User: The target is a HalX domain-containing protein from Halobacteria, possibly just one domain of it: MLFDEVTDLIDDHSRDELESQLTELRDEQEELAAGYDVESLDEFREQLAEENFSAAELRERRNVIATWEAINTELGLVKHALQLYDDVVELSSPRTDSHSTLA

The starting binder is a nanobody: QVQLQESGGGLVQAGGSLRLSCAASGSTGNIQYTDWDRQAPGKQRELVATIESDGSIGYADSVKGRFTISRDNAKNTVYLQMNSLKPEDTAVYYCNALVRVGRTTFEDYWGQGTQVTVSS

Backbone model:
Amino acid sequence: MLFDEVTDLIDDHSRDELESQLTELRDEQEELAAGYDVESLDEFREQLAEENFSAAELRERRNVIATWEAINTELGLVKHALQLYDDVVELSSPRTDSHSTLA
Amino acid sequence: QVQLQESGGGLVQAGGSLRLSCAASGSTGNIQYTDWDRQAPGKQRELVATIESDGSIGYADSVKGRFTISRDNAKNTVYLQMNSLKPEDTAVYYCNALVRVGRTTFEDYWGQGTQVTVSS
């Protein structure tokens, strides 16, 4: 579930770590795009349909698509985790104060 | 770490059938694709059939209608049913899996291969 993945990210990482991951994922995405001379995964997929690749080349590029899809998904998760970070940390913290205000 | 072990190869006469198995062990929940490839002596390795984690299936034109790939998730095993075998199907058959080893990192794993020999 996407919400479970977002809360796991927040539980497992500090905000600073998530911000570093966001930068790294964006850099990886840009490196893939530059390496194949395309602007996006959609354009990369279009190259496969239009170009005459060998079977081995098609398998290699299928593996690149898997990587690129994982990067795009992880970017979305990390962005959501950063947007919700303070709210989820607050809700996940145990409270021992019997007079806590409604959070 | 995923280990792949092929089995089911052997000697069969043309027109016969064999069923290959690729048993996966280790961290098998992260397999994205499982492929069957083959390599005949003196030839390049060739993709034969693929099954994706979502169940999508593909075949090389040379085997369409004769070969069927399937998966048993309870046994972590992928099968290649090979019917109407021809001498040109003679090759070592390899199992390959693309495995997610990190949040955005994937690695290919290969088995040792199983020999299929089709006699006329």

Where do they meet?

Model: On a helical surface of the target. Numbering runs sequentially along each chain, without an antibody scheme. At one end, target Arg59 and Arg62 form salt bridges with binder Asp37 and Asp35. In the middle, the binder's CDR3 loop lays Leu98 against target Asn63, and Phe106 across target Ala66, Thr67 and Ala70. Farther along, binder Arg103 pairs with target Glu74. All structures and binding effects here are computed predictions, not measurements.

User: What does changing binder Gly58 to Asn do?

Model: Predicted binding is improved, and this mutant becomes the reference. Neither residue at this CDR2 position keeps a contact with the target. Binder Thr104 gains packing against target Glu74, but the contacts offer no direct explanation.

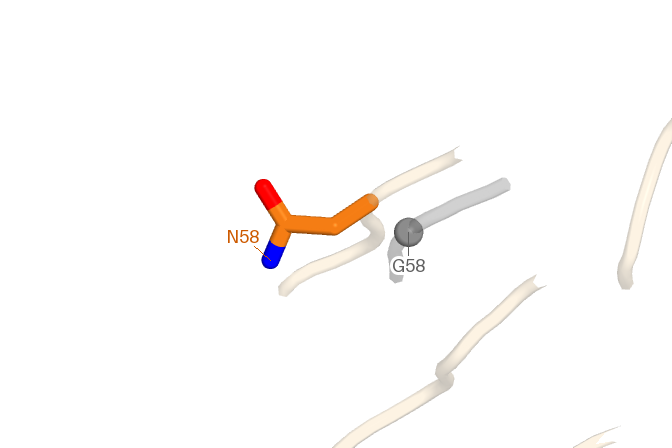
Binder Gly58 to Asn, with the old residue gray and the new orange; target residues, blue in close-ups, are too distant to appear. Dashes in these pictures mark polar contacts in a single prediction; the text counts only contacts that most of the models share.

User: And Phe106 to Ile in the binder's CDR3?

Model: That mutant ranks far worse. The phenyl ring covers target Ala66, Thr67 and Ala70, whereas with isoleucine the binder cannot be placed reliably. These small target side chains probably leave a shallow surface suited to a flat ring.

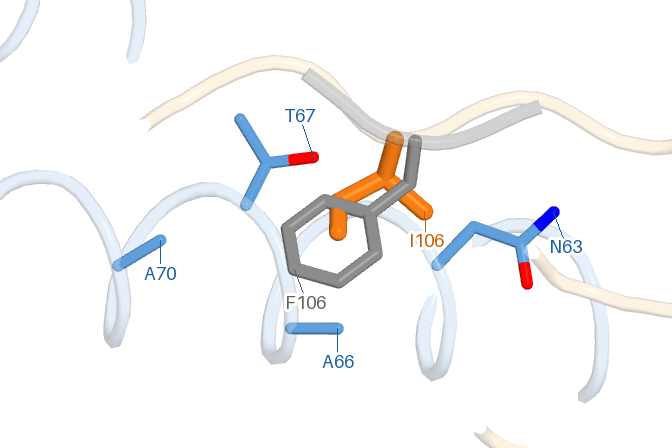
Binder Phe106 to Ile, beside target Asn63, Ala66, Thr67 and Ala70.

User: What about binder Phe106 to Thr?

Model: Predicted binding is greatly reduced, again with no dependable model of the complex. Threonine is smaller and more polar, and presumably cannot replace the ring's packing on the helix.

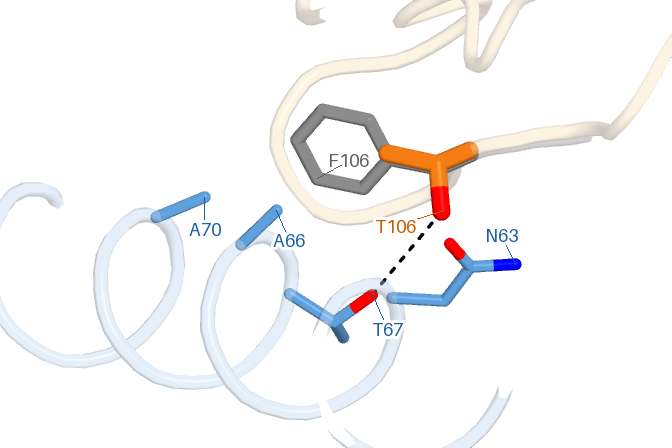
Binder Phe106 to Thr, with target Asn63, Ala66, Thr67 and Ala70.

User: How does binder Tyr33 to Glu, in CDR1, fare?

Model: Predicted binding is essentially unchanged, so the reference keeps tyrosine, which rests against target Arg62 and hydrogen-bonds to target Asn63. Glutamate instead makes a salt bridge with Arg62, while binder Asp35 loses its own. One charge pair seems simply to replace another.

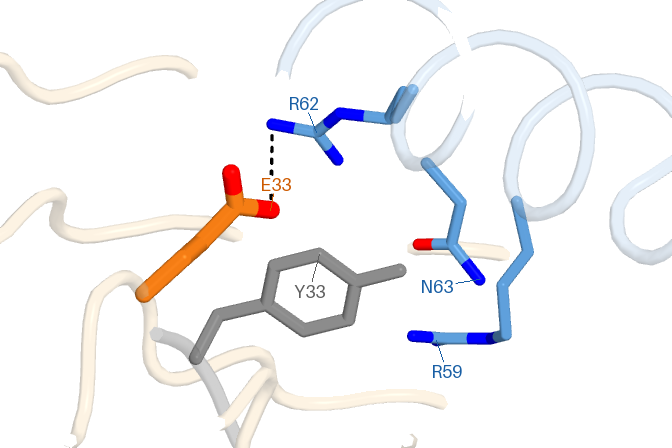
Binder Tyr33 to Glu, near target Arg59, Arg62 and Asn63.

User: What happens with Thr104 to Tyr in the binder's CDR3?

Model: The modelled interaction gets much weaker. Threonine hydrogen-bonds to target Glu28 and touches target Ala70, Ile71 and Glu74. Tyrosine reaches target Leu25 but gives up Glu28 and Glu74, and binder Arg103 loses its hydrogen bond to target Gln21. The bulky ring may displace this part of the loop.

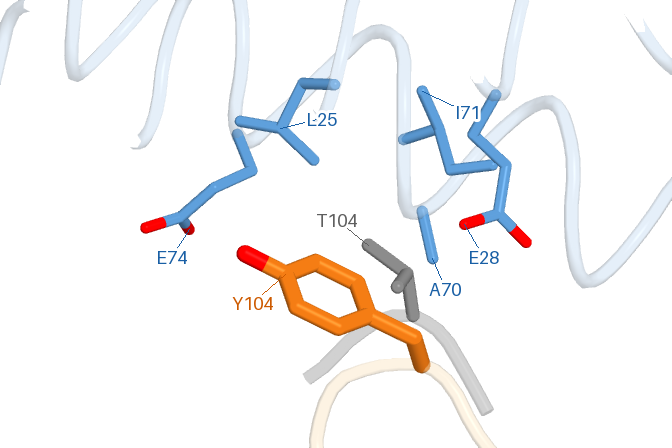
Binder Thr104 to Tyr, among target Leu25, Glu28, Ala70, Ile71 and Glu74.

User: And binder Thr104 to Phe?

Model: It ranks worse than the reference. Phenylalanine keeps threonine's packing partners and adds target Leu25, yet the hydrogen bonds to target Glu28 and Gln21 both go again. With either ring, extra hydrophobic contact apparently fails to repay the lost polar contacts.

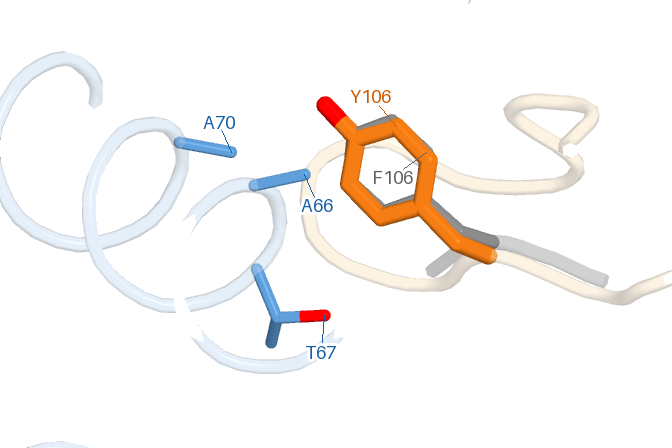
Binder Thr104 to Phe, among target Leu25, Glu28, Thr67, Ala70, Ile71 and Glu74.

User: What does binder Phe106 to Tyr give?

Model: Reduced predicted binding. The ring still lies over target Ala66, Thr67 and Ala70, but binder Thr104 slips away from target Glu74. The added hydroxyl may be awkward to accommodate on this largely nonpolar patch.

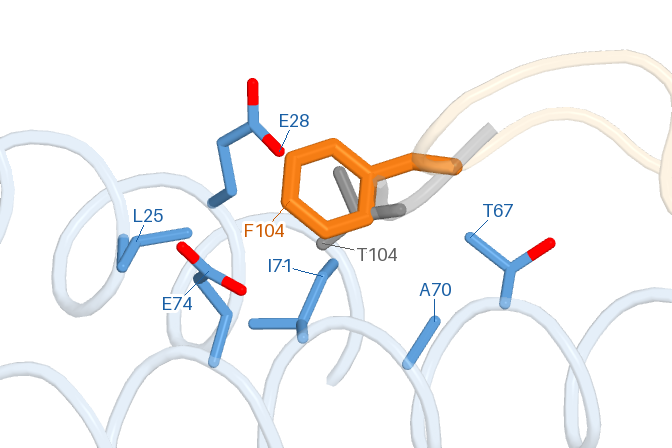
Binder Phe106 to Tyr, with target Ala66, Thr67 and Ala70.

User: How about Asp108 to Asn in the binder's CDR3?

Model: The modelled interaction gets stronger, and the reference now carries both Asn58 and Asn108. The hydrogen bond to target Asn63 survives, while a salt bridge with target Arg59 gives way to packing. Burying a charge costs energy, so with binder Asp37 already pairing with that arginine, a neutral amide may be cheaper.

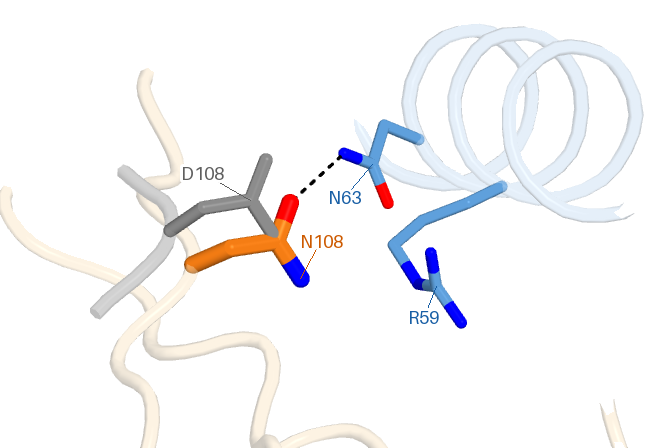
Binder Asp108 to Asn, beside target Arg59 and Asn63.

User: And binder Leu98 to Val, in the same loop?

Model: It ranks far worse than the new reference. Leucine sits against target Asn63, but the shorter valine only grazes it and target Arg62. Three binder-to-target links disappear: Tyr33 with Asn63, Arg100 with Glu74, and Arg103 with Gln21. Binder Arg103 picks up target Glu28 and Ile71, and binder Leu47 meets target Ala55, suggesting a shift across the interface.

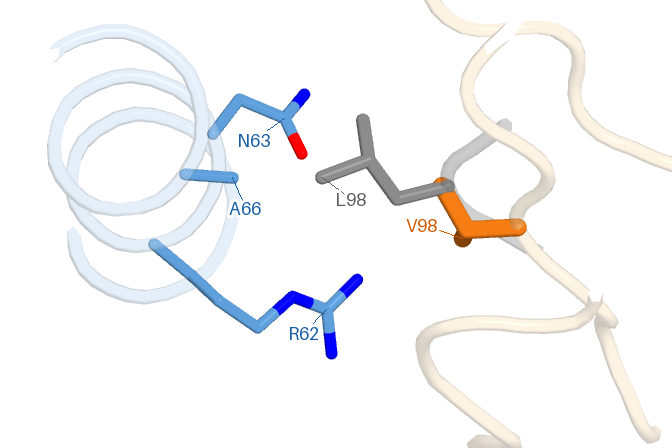
Binder Leu98 to Val, near target Arg62, Asn63 and Ala66.

User: What follows from binder Arg100 to Asp?

Model: Predicted binding is reduced. This CDR3 arginine forms a salt bridge with target Glu74, whereas aspartate finds no lasting partner. Binder Arg103 and Thr104 also stop packing against Glu74, plausibly because the new negative charge repels it.

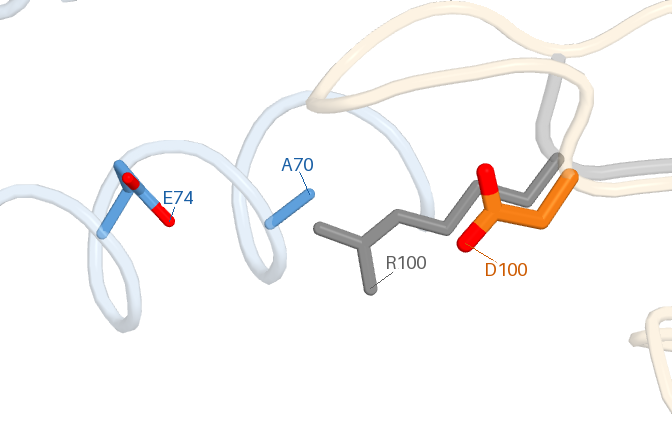
Binder Arg100 to Asp, with target Ala70 and Glu74.

User: What about binder Leu98 to Thr?

Model: The modelled interaction gets far weaker. Threonine only brushes target Arg59, Arg62 and Asn63, and the same three links vanish as with valine. Binder Arg100 now bonds to the backbone of target Ala66, and binder Arg103 and Thr104 reach target Glu28 and Thr67 respectively, evidently without compensating.

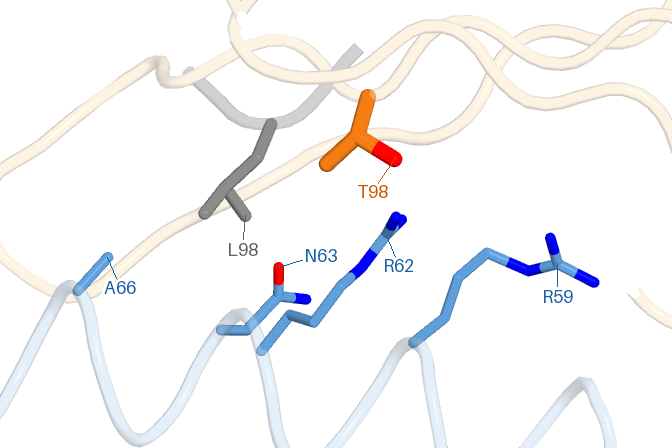
Binder Leu98 to Thr, near target Arg59, Arg62, Asn63 and Ala66.

User: And binder Leu98 to Ile?

Model: Predicted binding is sharply reduced. Isoleucine leans on target Arg59 instead of Asn63. In the binder, Tyr33 loses its hydrogen bond, Arg100 its salt bridge, and Thr104 its contact with target Ala70. Since isoleucine matches leucine in size, shape is the likelier cause: like valine and threonine, it branches right next to the backbone.

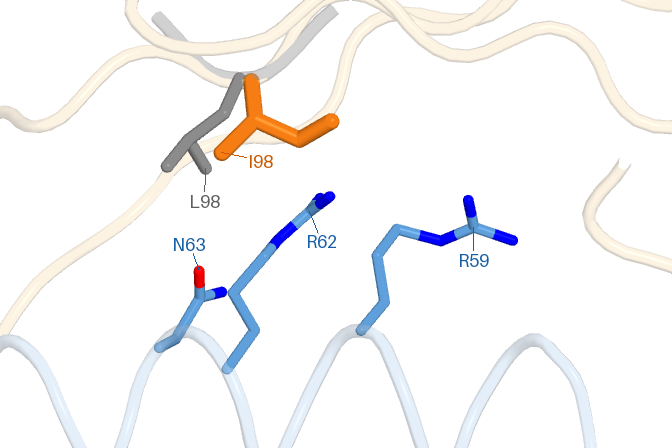
Binder Leu98 to Ile, with the old binder laid onto the new pose, beside target Arg59, Arg62 and Asn63.

User: How does binder Asn96 to Arg, at the base of CDR3, fare?

Model: This mutant ranks much worse. Asparagine scarcely reaches target Arg59, while arginine presses against it. Target Arg62 loses binder Asp35 and Thr50 and pairs with binder Glu52. A long positive side chain beside two target arginines probably unsettles their network.

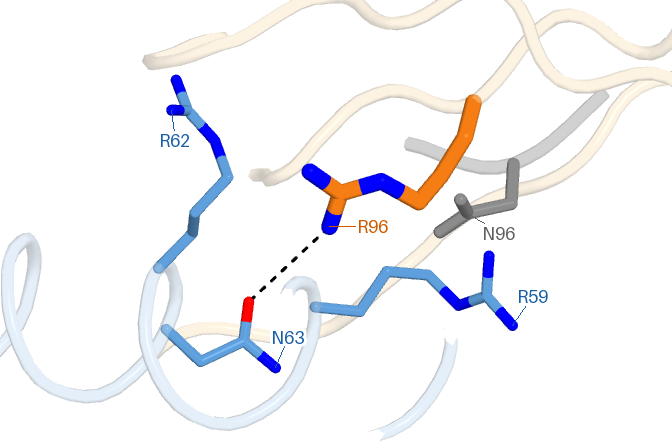
Binder Asn96 to Arg, near target Arg59, Arg62 and Asn63.

User: What does binder Phe106 to Tyr do now that Asn108 is present?

Model: It ranks worse here too. Packing on target Ala66, Thr67 and Ala70 persists and nothing else is lost, so the contacts do not explain the drop.

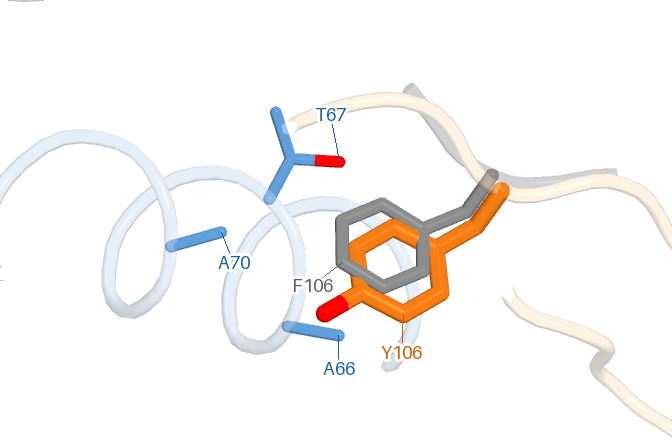
Binder Phe106 to Tyr, shown with target Ala66, Thr67 and Ala70.

User: And binder Phe106 to Ser?

Model: The modelled interaction gets weaker. Serine seems too small to reach the patch the ring covers, and binder Arg100 and Thr104 both let go of target Glu74. The contacts leave unclear why the penalty is milder than for isoleucine or threonine, though the reference differs.

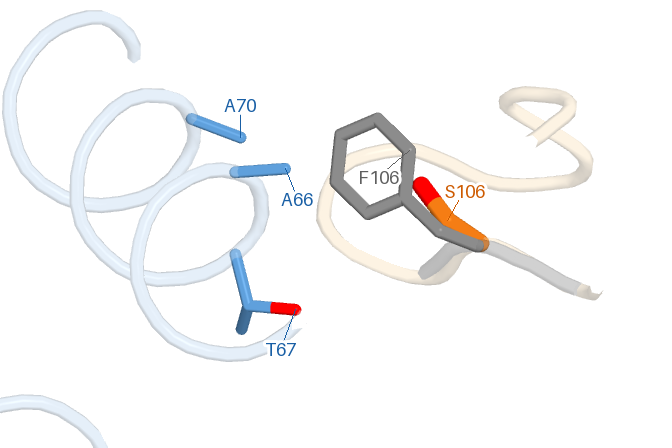
Binder Phe106 to Ser, beside target Ala66, Thr67 and Ala70.

User: What about Thr50 to Gln in the binder's CDR2?

Model: Predicted binding is reduced. Threonine hydrogen-bonds to target Arg62, while glutamine merely rests against it. Binder Tyr33 loses its packing on that arginine, and binder Arg100 its salt bridge with target Glu74. The longer side chain may crowd the site.

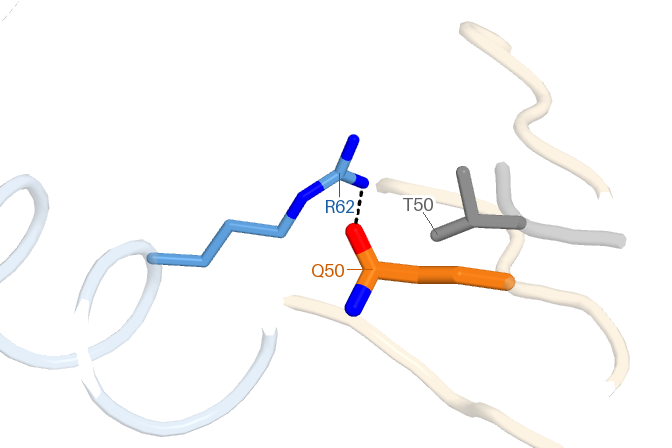
Binder Thr50 to Gln, next to target Arg62.

User: Which design comes out best?

Model: The nanobody carrying Gly58 to Asn and Asp108 to Asn, which ranks far better than the start and has a confidently predicted interface: QVQLQESGGGLVQAGGSLRLSCAASGSTGNIQYTDWDRQAPGKQRELVATIESDGSINYADSVKGRFTISRDNAKNTVYLQMNSLKPEDTAVYYCNALVRVGRTTFENYWGQGTQVTVSS

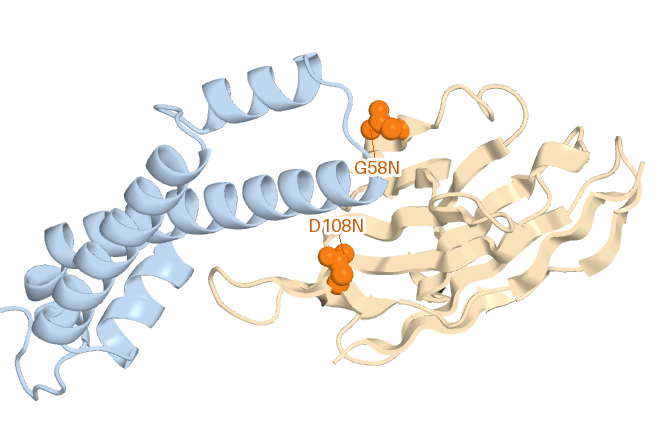
The whole final complex, with the target pale blue, the binder pale orange and the side chains that differ from the start as orange spheres.

User: So what does this target want from a binder?

Model: The predictions favor a nonpolar center between two oppositely charged ends. Target Arg59 and Arg62 take salt bridges from the binder's acidic pair, Asp35 and Asp37, with packing from binder Tyr33 and Trp110 and a hydrogen bond from the short Thr50. Target Glu74 is best met by positive charge, from binder Arg100 and Arg103.

In between, the binder does best with leucine at 98 and a neutral amide at 108 facing target Asn63, a plain phenyl ring at 106 over target Ala66, Thr67 and Ala70, and a compact threonine at 104. Asparagine at 58 is also favored, for unclear reasons.

The binder edits to avoid, by these predictions, are branching next to the backbone at 98, aromatic bulk at 104, a smaller or hydroxyl-bearing residue at 106, an acid at 100, arginine at 96 and glutamine at 50.